Mutational analysis of an antibody Fv against a Bacteroidia helix-turn-helix protein

A largely helical surface that mixes nonpolar side chains with acidic and basic ones poses a double problem: a binder must cover the hydrophobic groups without burying the neighboring charges unpaired. The target, a DNA binding HTH domain-containing protein from Bacteroidia, presented such a site. All structures and binding changes described here were computational predictions, not experimental observations.

Target sequence: MKYRTMNRKELAMELDISTSTLWRRMKKLDPVFLEHIKGHSLLLENEVKFIHENVEWRAKWEIGILDRK

Starting Fv: VH: EVQLVESGGGLVQPGGSLRLSCATSGYTSDTYVIHWVRQAPGKGLEWVASILTLFGIKNYNQRFKGRFTISLDKSKRTAYLQMNSLRAEDTAVYYCASSGGPSFQYWGQGTLVTVSS VL: DIQMTQSPSSLSASVGDRVTITCRASQSLPPDYNPFLHWYQQKPGKAPKVLISYIDILHSGVPSRFSGSGSGTDFTLTISSLQPEDFATYYCQHRDSYPITFGQGTKVEIK

This is the structural model for those sequences.
Amino acid sequence: MKYRTMNRKELAMELDISTSTLWRRMKKLDPVFLEHIKGHSLLLENEVKFIHENVEWRAKWEIGILDRK
Amino acid sequence: EVQLVESGGGLVQPGGSLRLSCATSGYTSDTYVIHWVRQAPGKGLEWVASILTLFGIKNYNQRFKGRFTISLDKSKRTAYLQMNSLRAEDTAVYYCASSGGPSFQYWGQGTLVTVSS
Amino acid sequence: DIQMTQSPSSLSASVGDRVTITCRASQSLPPDYNPFLHWYQQKPGKAPKVLISYIDILHSGVPSRFSGSGSGTDFTLTISSLQPEDFATYYCQHRDSYPITFGQGTKVEIK
Repeated sequence: MKYRTMNRKELAMELDISTSTLWRRMKKLDPVFLEHIKGHSLLLENEVKFIHENVEWRAKWEIGILDRK
Repeated sequence: EVQLVESGGGLVQPGGSLRLSCATSGYTSDTYVIHWVRQAPGKGLEWVASILTLFGIKNYNQRFKGRFTISLDKSKRTAYLQMNSLRAEDTAVYYCASSGGPSFQYWGQGTLVTVSS
Repeated sequence: DIQMTQSPSSLSASVGDRVTITCRASQSLPPDYNPFLHWYQQKPGKAPKVLISYIDILHSGVPSRFSGSGSGTDFTLTISSLQPEDFATYYCQHRDSYPITFGQGTKVEIK
């Protein structure tokens, strides 16, 4: 199973990025979702799914940002 | 291709009720957010309500004092806006829009609601 | 709540003109990340479409003559050389918190 309950540190490790990078990229998610998870130490399976599917973490996302000038 | 199609608009008397539908298609997952936004004739855009489809979490513009309720039928991939105690000032084109990222990227064509005697 | 106030409410301009539209937030947005400040274009009888996300990030397919800037409470949309297809109404939107709010719109008309 690709998605499971985990904390933000575990998610950052799964994505192969720092926790500060994860925090910075998560700020681009929908504010309804961000408020939903605010102050929670654990991200539930569905919350992890939402992050994976709505954050462009990879080189494609970085290329897309450069294309946005 | 992501598409949103509103339906259910029409003429209704003050004090009446109406349910709008927003049928969504072309999504490969249920991790998007549906919004209702309205625009009175000749006026600007006004956010009405939102629902995170995966979580069913709802948020409302409090200007409507609980008269409007957003809901979702996951099996039909359709969001609804139940509008009660309608007033003349609720006359507007009602759009549904969706986001998975930061902005309202996809919009429907709008459905007109006219509240008049 | 954060209210967004646009100016001007309307303007007239000629093809080729540089056009600047201002959006002011009622509260300063956090300086340590890009706020959810977005710009939309709407033509008569059509749904809005997104132009710019996060102050200055152009949506795919939007011409490079469009640009955004700003910080704190003051944000701008600029069209460097106005084209005939740019005559429309423009809205800013803030989404950092609820409620989601739009500016009142700026109508750009041909002179």

Residues were numbered sequentially along each chain, not by an antibody convention. In the starting model, heavy-chain CDR-H2 lay against a patch around target Phe33 and Phe50, while CDR-H1 made polar contacts with target Lys49, Glu53 and Asn54. The light chain covered target Lys27 through Val32. Each round was built on and compared with the best design so far, termed the reference.

1. Heavy-chain F55A was a predicted loss for binding. In CDR-H2, Phe55 had rested against target Phe33, Asn46, Glu47 and Phe50, and the mutant could not be placed reliably on the target. A methyl group probably could not cover the surface buried by the aromatic ring. The starting design remained the reference.

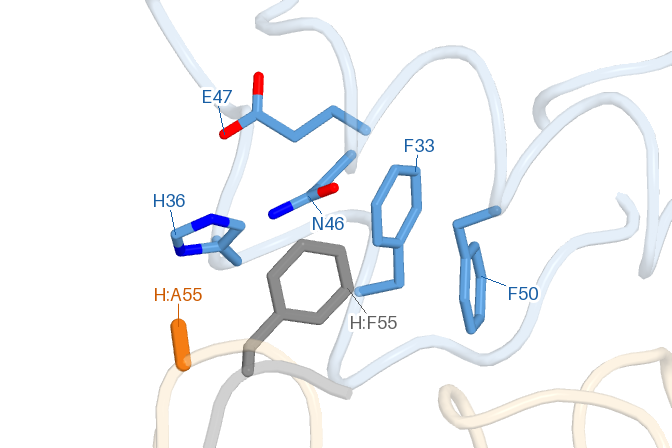
Heavy-chain F55A is shown with the old side chain in gray, the new one in orange, and target Phe33, His36, Asn46, Glu47 and Phe50 in blue. Here and below, any dashes link polar atoms that lie close in one sampled model; only those that persist from model to model count as bonds in the text.

2. With heavy-chain T31Y/light-chain Y33E, computed binding went down against the reference. Heavy-chain Thr31 (CDR-H1) had fitted against target Lys49, Phe50 and Glu53 and hydrogen-bonded to Glu53 and Asn54, while light-chain Tyr33 (CDR-L1) had leaned on target Lys27. No dependable pose emerged. Tyrosine may have been too large for the threonine's position, although the mutations were not tested separately. Neither was kept.

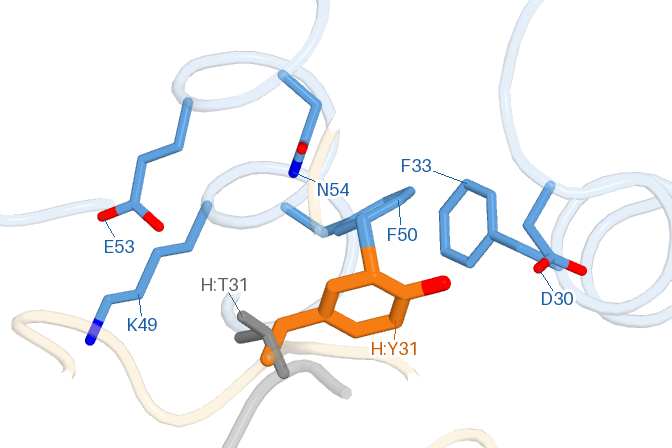
Heavy-chain T31Y is shown near target Lys49, Phe50, Glu53 and Asn54.

3. Light-chain P30S/I57T was expected to strengthen the complex. Position 30 (CDR-L1) made no persistent target contact as either proline or serine. In CDR-L2, Ile57 had only grazed target Arg68, and Thr57 had no stable partner. The contacts did not explain the gain. Both mutations entered the reference.

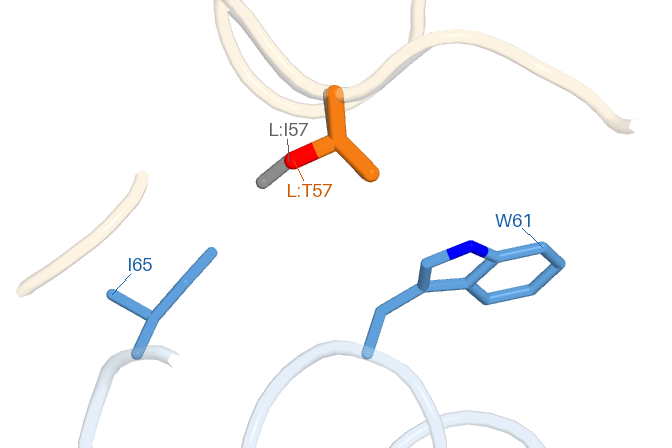
Light-chain I57T is shown near target Trp61 and Ile65, with the old binder superimposed on the new pose.

4. The heavy-chain L54F/light-chain D96T mutant was predicted to bind far less avidly than the reference. Heavy-chain Leu54 (CDR-H2) had lain against target Asn46, whereas light-chain Asp96 (CDR-L3) had scarcely reached target Pro31. The mutant's binding mode was uncertain. Crowding by the rigid phenyl ring was one possible cause, and a disturbed CDR-L3 another. The pair was discarded.

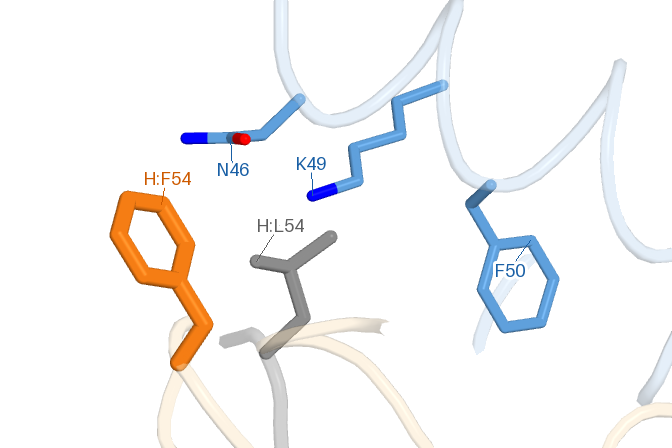
Heavy-chain L54F is shown with target Asn46, Lys49 and Phe50.

5. Relative to the reference, heavy-chain D30K/light-chain S97N seemed in the model to strongly disfavor complex formation. Heavy-chain Asp30 (CDR-H1) had formed a salt bridge with target Lys49, and light-chain Ser97 (CDR-L3) had brushed target Pro31. No reliable complex was obtained. The charge reversal plausibly turned attraction into repulsion, though the asparagine may also have contributed. The reference was unchanged.

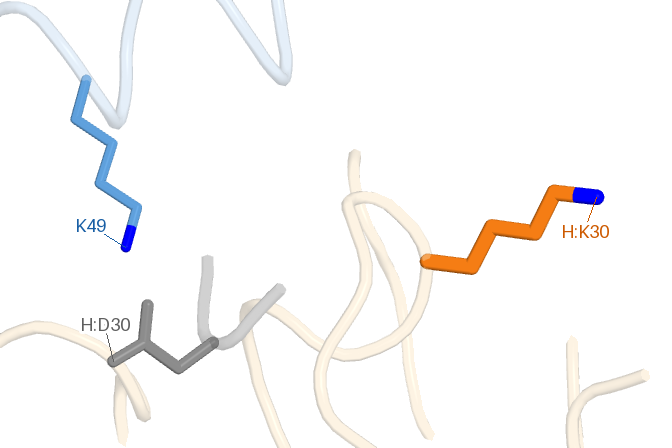
Heavy-chain D30K is shown beside target Lys49, with the variant superimposed on the earlier design's pose.

6. Introduced into the reference, heavy-chain G100R/G101V produced a gain in predicted binding. Both CDR-H3 glycines had made only marginal contact with target Asn54 and Trp57. In a shifted pose, heavy-chain Arg100 formed a salt bridge with target Glu53, and heavy-chain Val101 packed against target Trp57. The loop appeared to benefit from a complementary charge, added nonpolar surface, or both. The pair was carried forward.

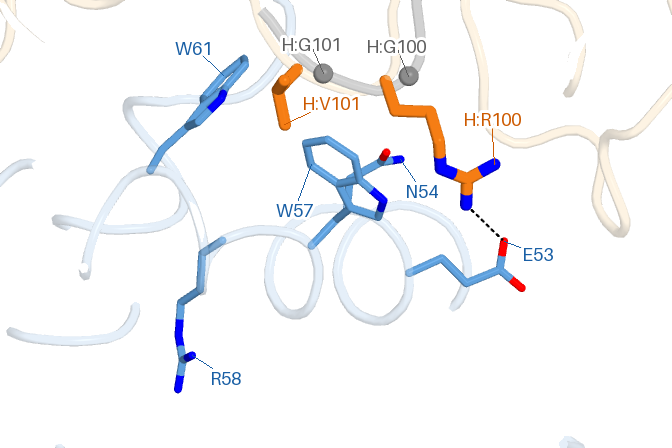
Heavy-chain G100R/G101V is shown with target Glu53, Asn54, Trp57, Arg58 and Trp61.

7. Heavy-chain I57G/S103T was a large loss for modelled binding. Ile57 in CDR-H2 had covered target Val32 and His36, while Ser103 in CDR-H3 had only skimmed target Trp61. The mutant had no well-defined pose. Glycine removed a hydrophobic side chain and may have loosened the loop, making it the likelier, though unproven, cause. Both mutations were dropped.

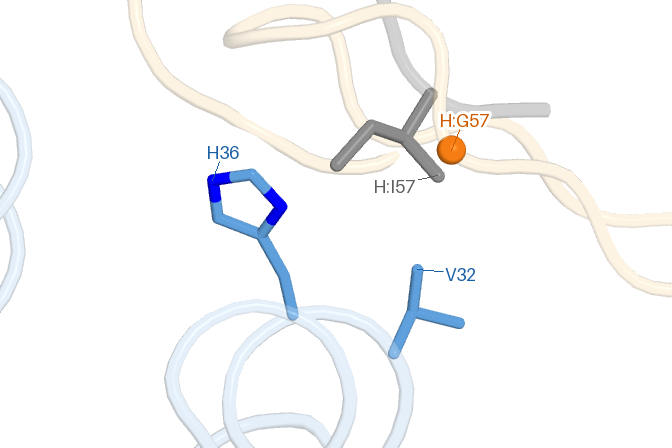
Heavy-chain I57G is shown with target Val32 and His36.

8. With heavy-chain F55Y/V101L, computed binding fell far below that of the reference. Heavy-chain Phe55 had occupied the patch formed by target Phe33, Asn46, Glu47 and Phe50, and heavy-chain Val101 had met target Trp57. The new contacts could not be assigned with confidence. Although both changes were conservative, burying a hydroxyl or fitting a longer aliphatic group may have been costly. Neither was retained.

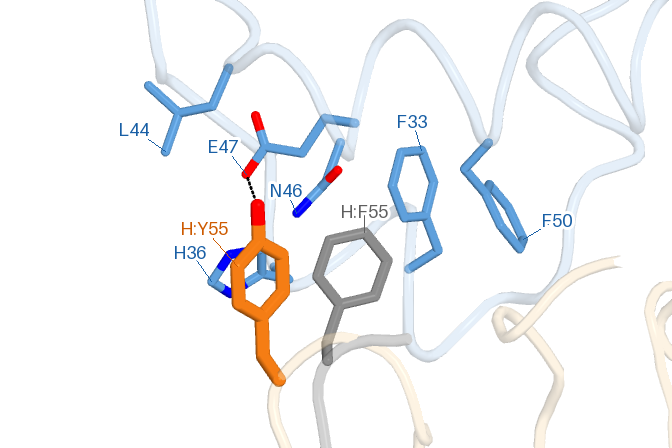
Heavy-chain F55Y is shown among target Phe33, Asn46, Glu47 and Phe50.

9. Heavy-chain S29Y/R100L was expected to weaken the complex greatly. Both original residues had engaged target Glu53, Ser29 from CDR-H1 by a hydrogen bond and Arg100 from CDR-H3 by a salt bridge. No trustworthy pose was found. Leucine offered no charge and tyrosine held its hydroxyl much farther out, so the carboxylate may have lost both partners. The reference stood.

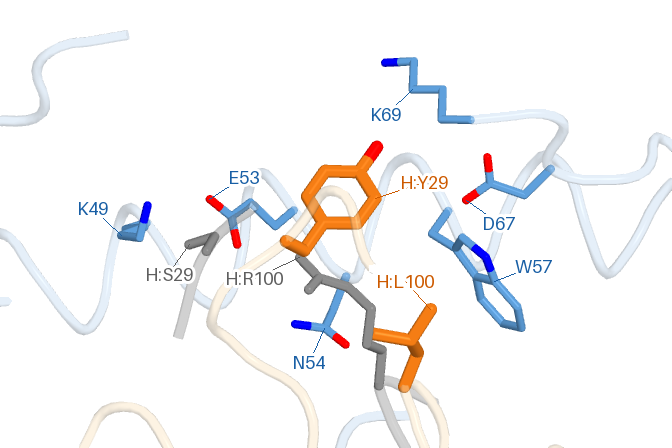
Heavy-chain S29Y/R100L is shown with target Lys49, Glu53, Asn54 and Trp57.

10. The heavy-chain L54E/light-chain S53E/D96S mutant was predicted to bind less avidly than the reference. As the pose moved, heavy-chain Glu54 kept the leucine's contact with target Asn46 and formed a salt bridge with target Lys49, but heavy-chain Asp30 lost its own bridge to that lysine. Light-chain framework position 53 ceased to pack against target Trp61, and light-chain position 96 lost its faint contact with target Pro31. One ion pair had apparently just replaced another while packing was lost. The mutations were set aside.

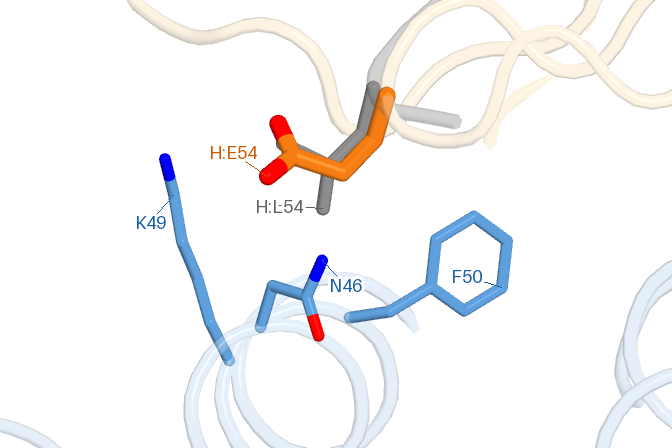
Heavy-chain L54E is shown with target Asn46, Lys49 and Phe50.

11. Relative to the reference, light-chain S97P seemed in the model to favor complex formation. Whereas serine had hardly reached target Pro31, proline packed against both Pro31 and Glu35. The pose adjusted, bringing heavy-chain Pro102 and light-chain Arg95 onto target Pro31 and letting light-chain Tyr33 hydrogen-bond to target Glu35. Heavy-chain Ile57 left target Val32, and light-chain Tyr98 lost a hydrogen bond to target Asp30. The proline ring probably added nonpolar contact and stiffened CDR-L3. The mutant became the reference.

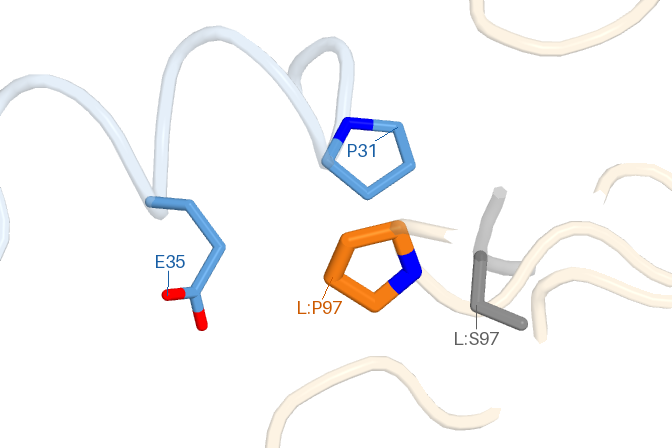
Light-chain S97P is shown with target Pro31 and Glu35.

12. Introduced into the reference, heavy-chain V33F produced a large loss in predicted binding. The CDR-H1 valine had lightly touched target Asp30, whereas phenylalanine pressed against target Asp30 and Val32. Contacts formed elsewhere, including heavy-chain Leu52 with target Phe50, but that leucine left target Val32 and light-chain Arg95 left target Pro31. The ring may have displaced useful packing and shielded a carboxylate from water. Valine was retained.

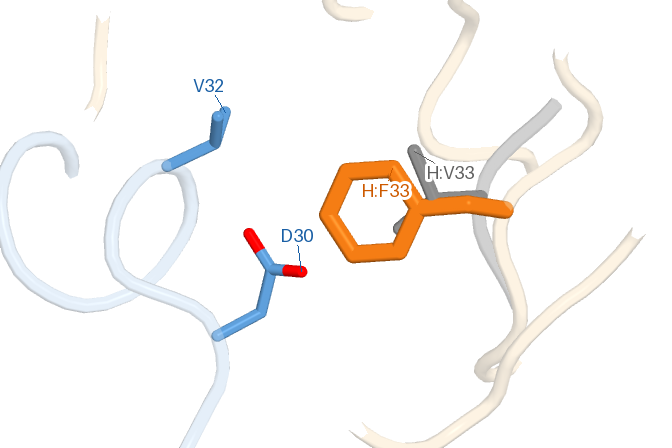
Heavy-chain V33F is shown with target Asp30 and Val32.

13. Heavy-chain T28I/T53V/light-chain F36Y was a predicted gain for binding. Light-chain Tyr36 (CDR-L1) preserved the phenylalanine's packing against target Lys28 and Pro31 and added hydrogen bonds to the backbone of target Lys27 and Leu29. Heavy-chain positions 28 (CDR-H1) and 53 (CDR-H2) had no lasting target contact before or after. In the altered pose, light-chain Pro97 reached target Val32, while heavy-chain Val101 and light-chain His59 parted from target Trp57 and Trp61, respectively. The new hydroxyl offered the simplest explanation, although its effect was not isolated. All three mutations were kept.

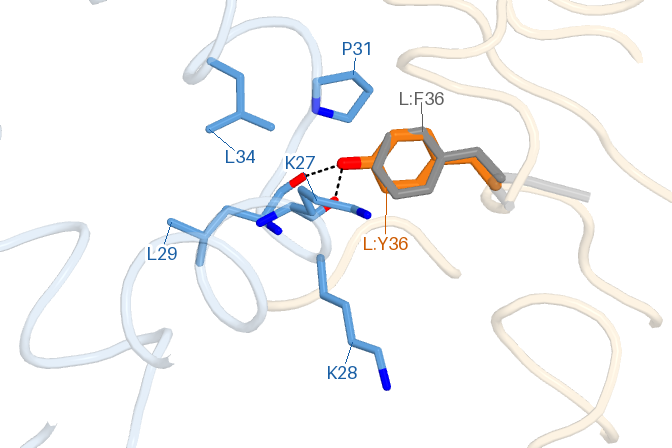
Light-chain F36Y is shown with target Lys27, Lys28, Leu29, Pro31 and Leu34.

14. With heavy-chain D30G/L52M, computed binding dropped sharply against the reference. Heavy-chain Asp30 had paired with target Lys49, and heavy-chain Leu52 (CDR-H2) had sat against target Val32 and Phe33. The mutant could not be positioned with confidence. Removal of the charge, the greater flexibility of methionine, or both may have been responsible. The pair was rejected.

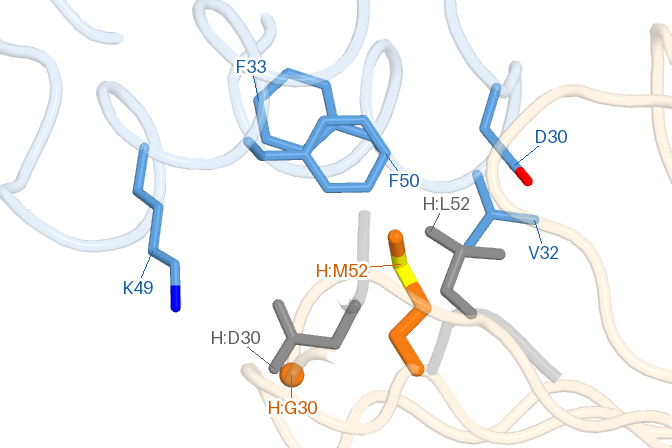
Heavy-chain D30G/L52M is shown with target Val32, Phe33, Lys49 and Phe50.

15. Heavy-chain V33F, applied to the updated reference, was expected to weaken the complex greatly. A marginal contact with target Asp30 again became packing against target Asp30 and Val32. The pose changed, and heavy-chain Leu52 exchanged target Val32 and Phe33 for Phe50, while heavy-chain Pro102 lost target Leu29. New contacts from heavy-chain Thr31 to target Asn54 and from light-chain Thr57 to target Trp61 apparently did not compensate. The same outcome in two backgrounds suggested too little room for the ring, and the mutation was not kept.

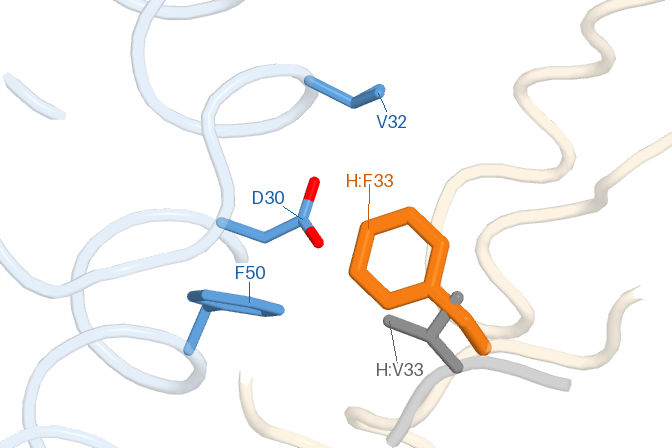
Heavy-chain V33F is shown with target Asp30, Val32 and Phe50.

The best design overall came from round 13 and carried heavy-chain T28I/T53V/G100R/G101V and light-chain P30S/F36Y/I57T/S97P. It was predicted to bind far better than the starting Fv, and its interface was modelled with moderate confidence.

Final Fv: VH: EVQLVESGGGLVQPGGSLRLSCATSGYISDTYVIHWVRQAPGKGLEWVASILVLFGIKNYNQRFKGRFTISLDKSKRTAYLQMNSLRAEDTAVYYCASSRVPSFQYWGQGTLVTVSS VL: DIQMTQSPSSLSASVGDRVTITCRASQSLSPDYNPYLHWYQQKPGKAPKVLISYIDTLHSGVPSRFSGSGSGTDFTLTISSLQPEDFATYYCQHRDPYPITFGQGTKVEIK

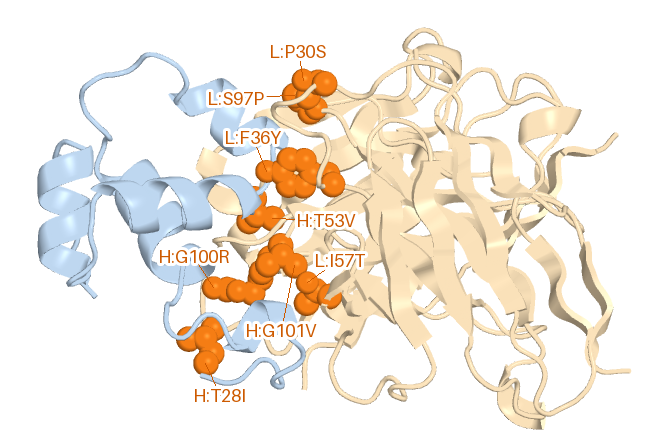
The whole final complex is shown with the target in pale blue, the binder in pale orange, and side chains that differ from the start as orange spheres.

On the heavy chain, the predictions favored hydrophobic Leu52, Leu54, Phe55 and Ile57 over the patch around target Phe33 and Phe50, although only Phe55 was tested alone. Beside these, they favored small hydrogen-bonding residues at heavy-chain 29 and 31 for target Glu53, and an acid at heavy-chain 30 for target Lys49. Heavy-chain Arg100 and Val101 were jointly preferred to glycines, though in the final model the arginine hydrogen-bonded to target Asn54 instead of pairing with Glu53.

On the light chain, the predictions favored Tyr33, Tyr36 and Pro97 rings around target Pro31, and a basic Arg95 opposite target Asp30. Light-chain Tyr36 and Tyr54 combined packing with hydrogen bonds to the target backbone, while light-chain Thr57 and Ser60 met target Ile63 and Gly64.

The predictions argued most directly against a bulky ring at heavy-chain 33 and truncation of heavy-chain Phe55. Combined mutations also cautioned against removing or reversing the charge at heavy-chain 30, enlarging heavy-chain 31 or 54, stripping the side chain from heavy-chain 57, and depriving target Glu53 of partners. Added contacts were not favored in themselves, and their value appeared to depend on what they displaced.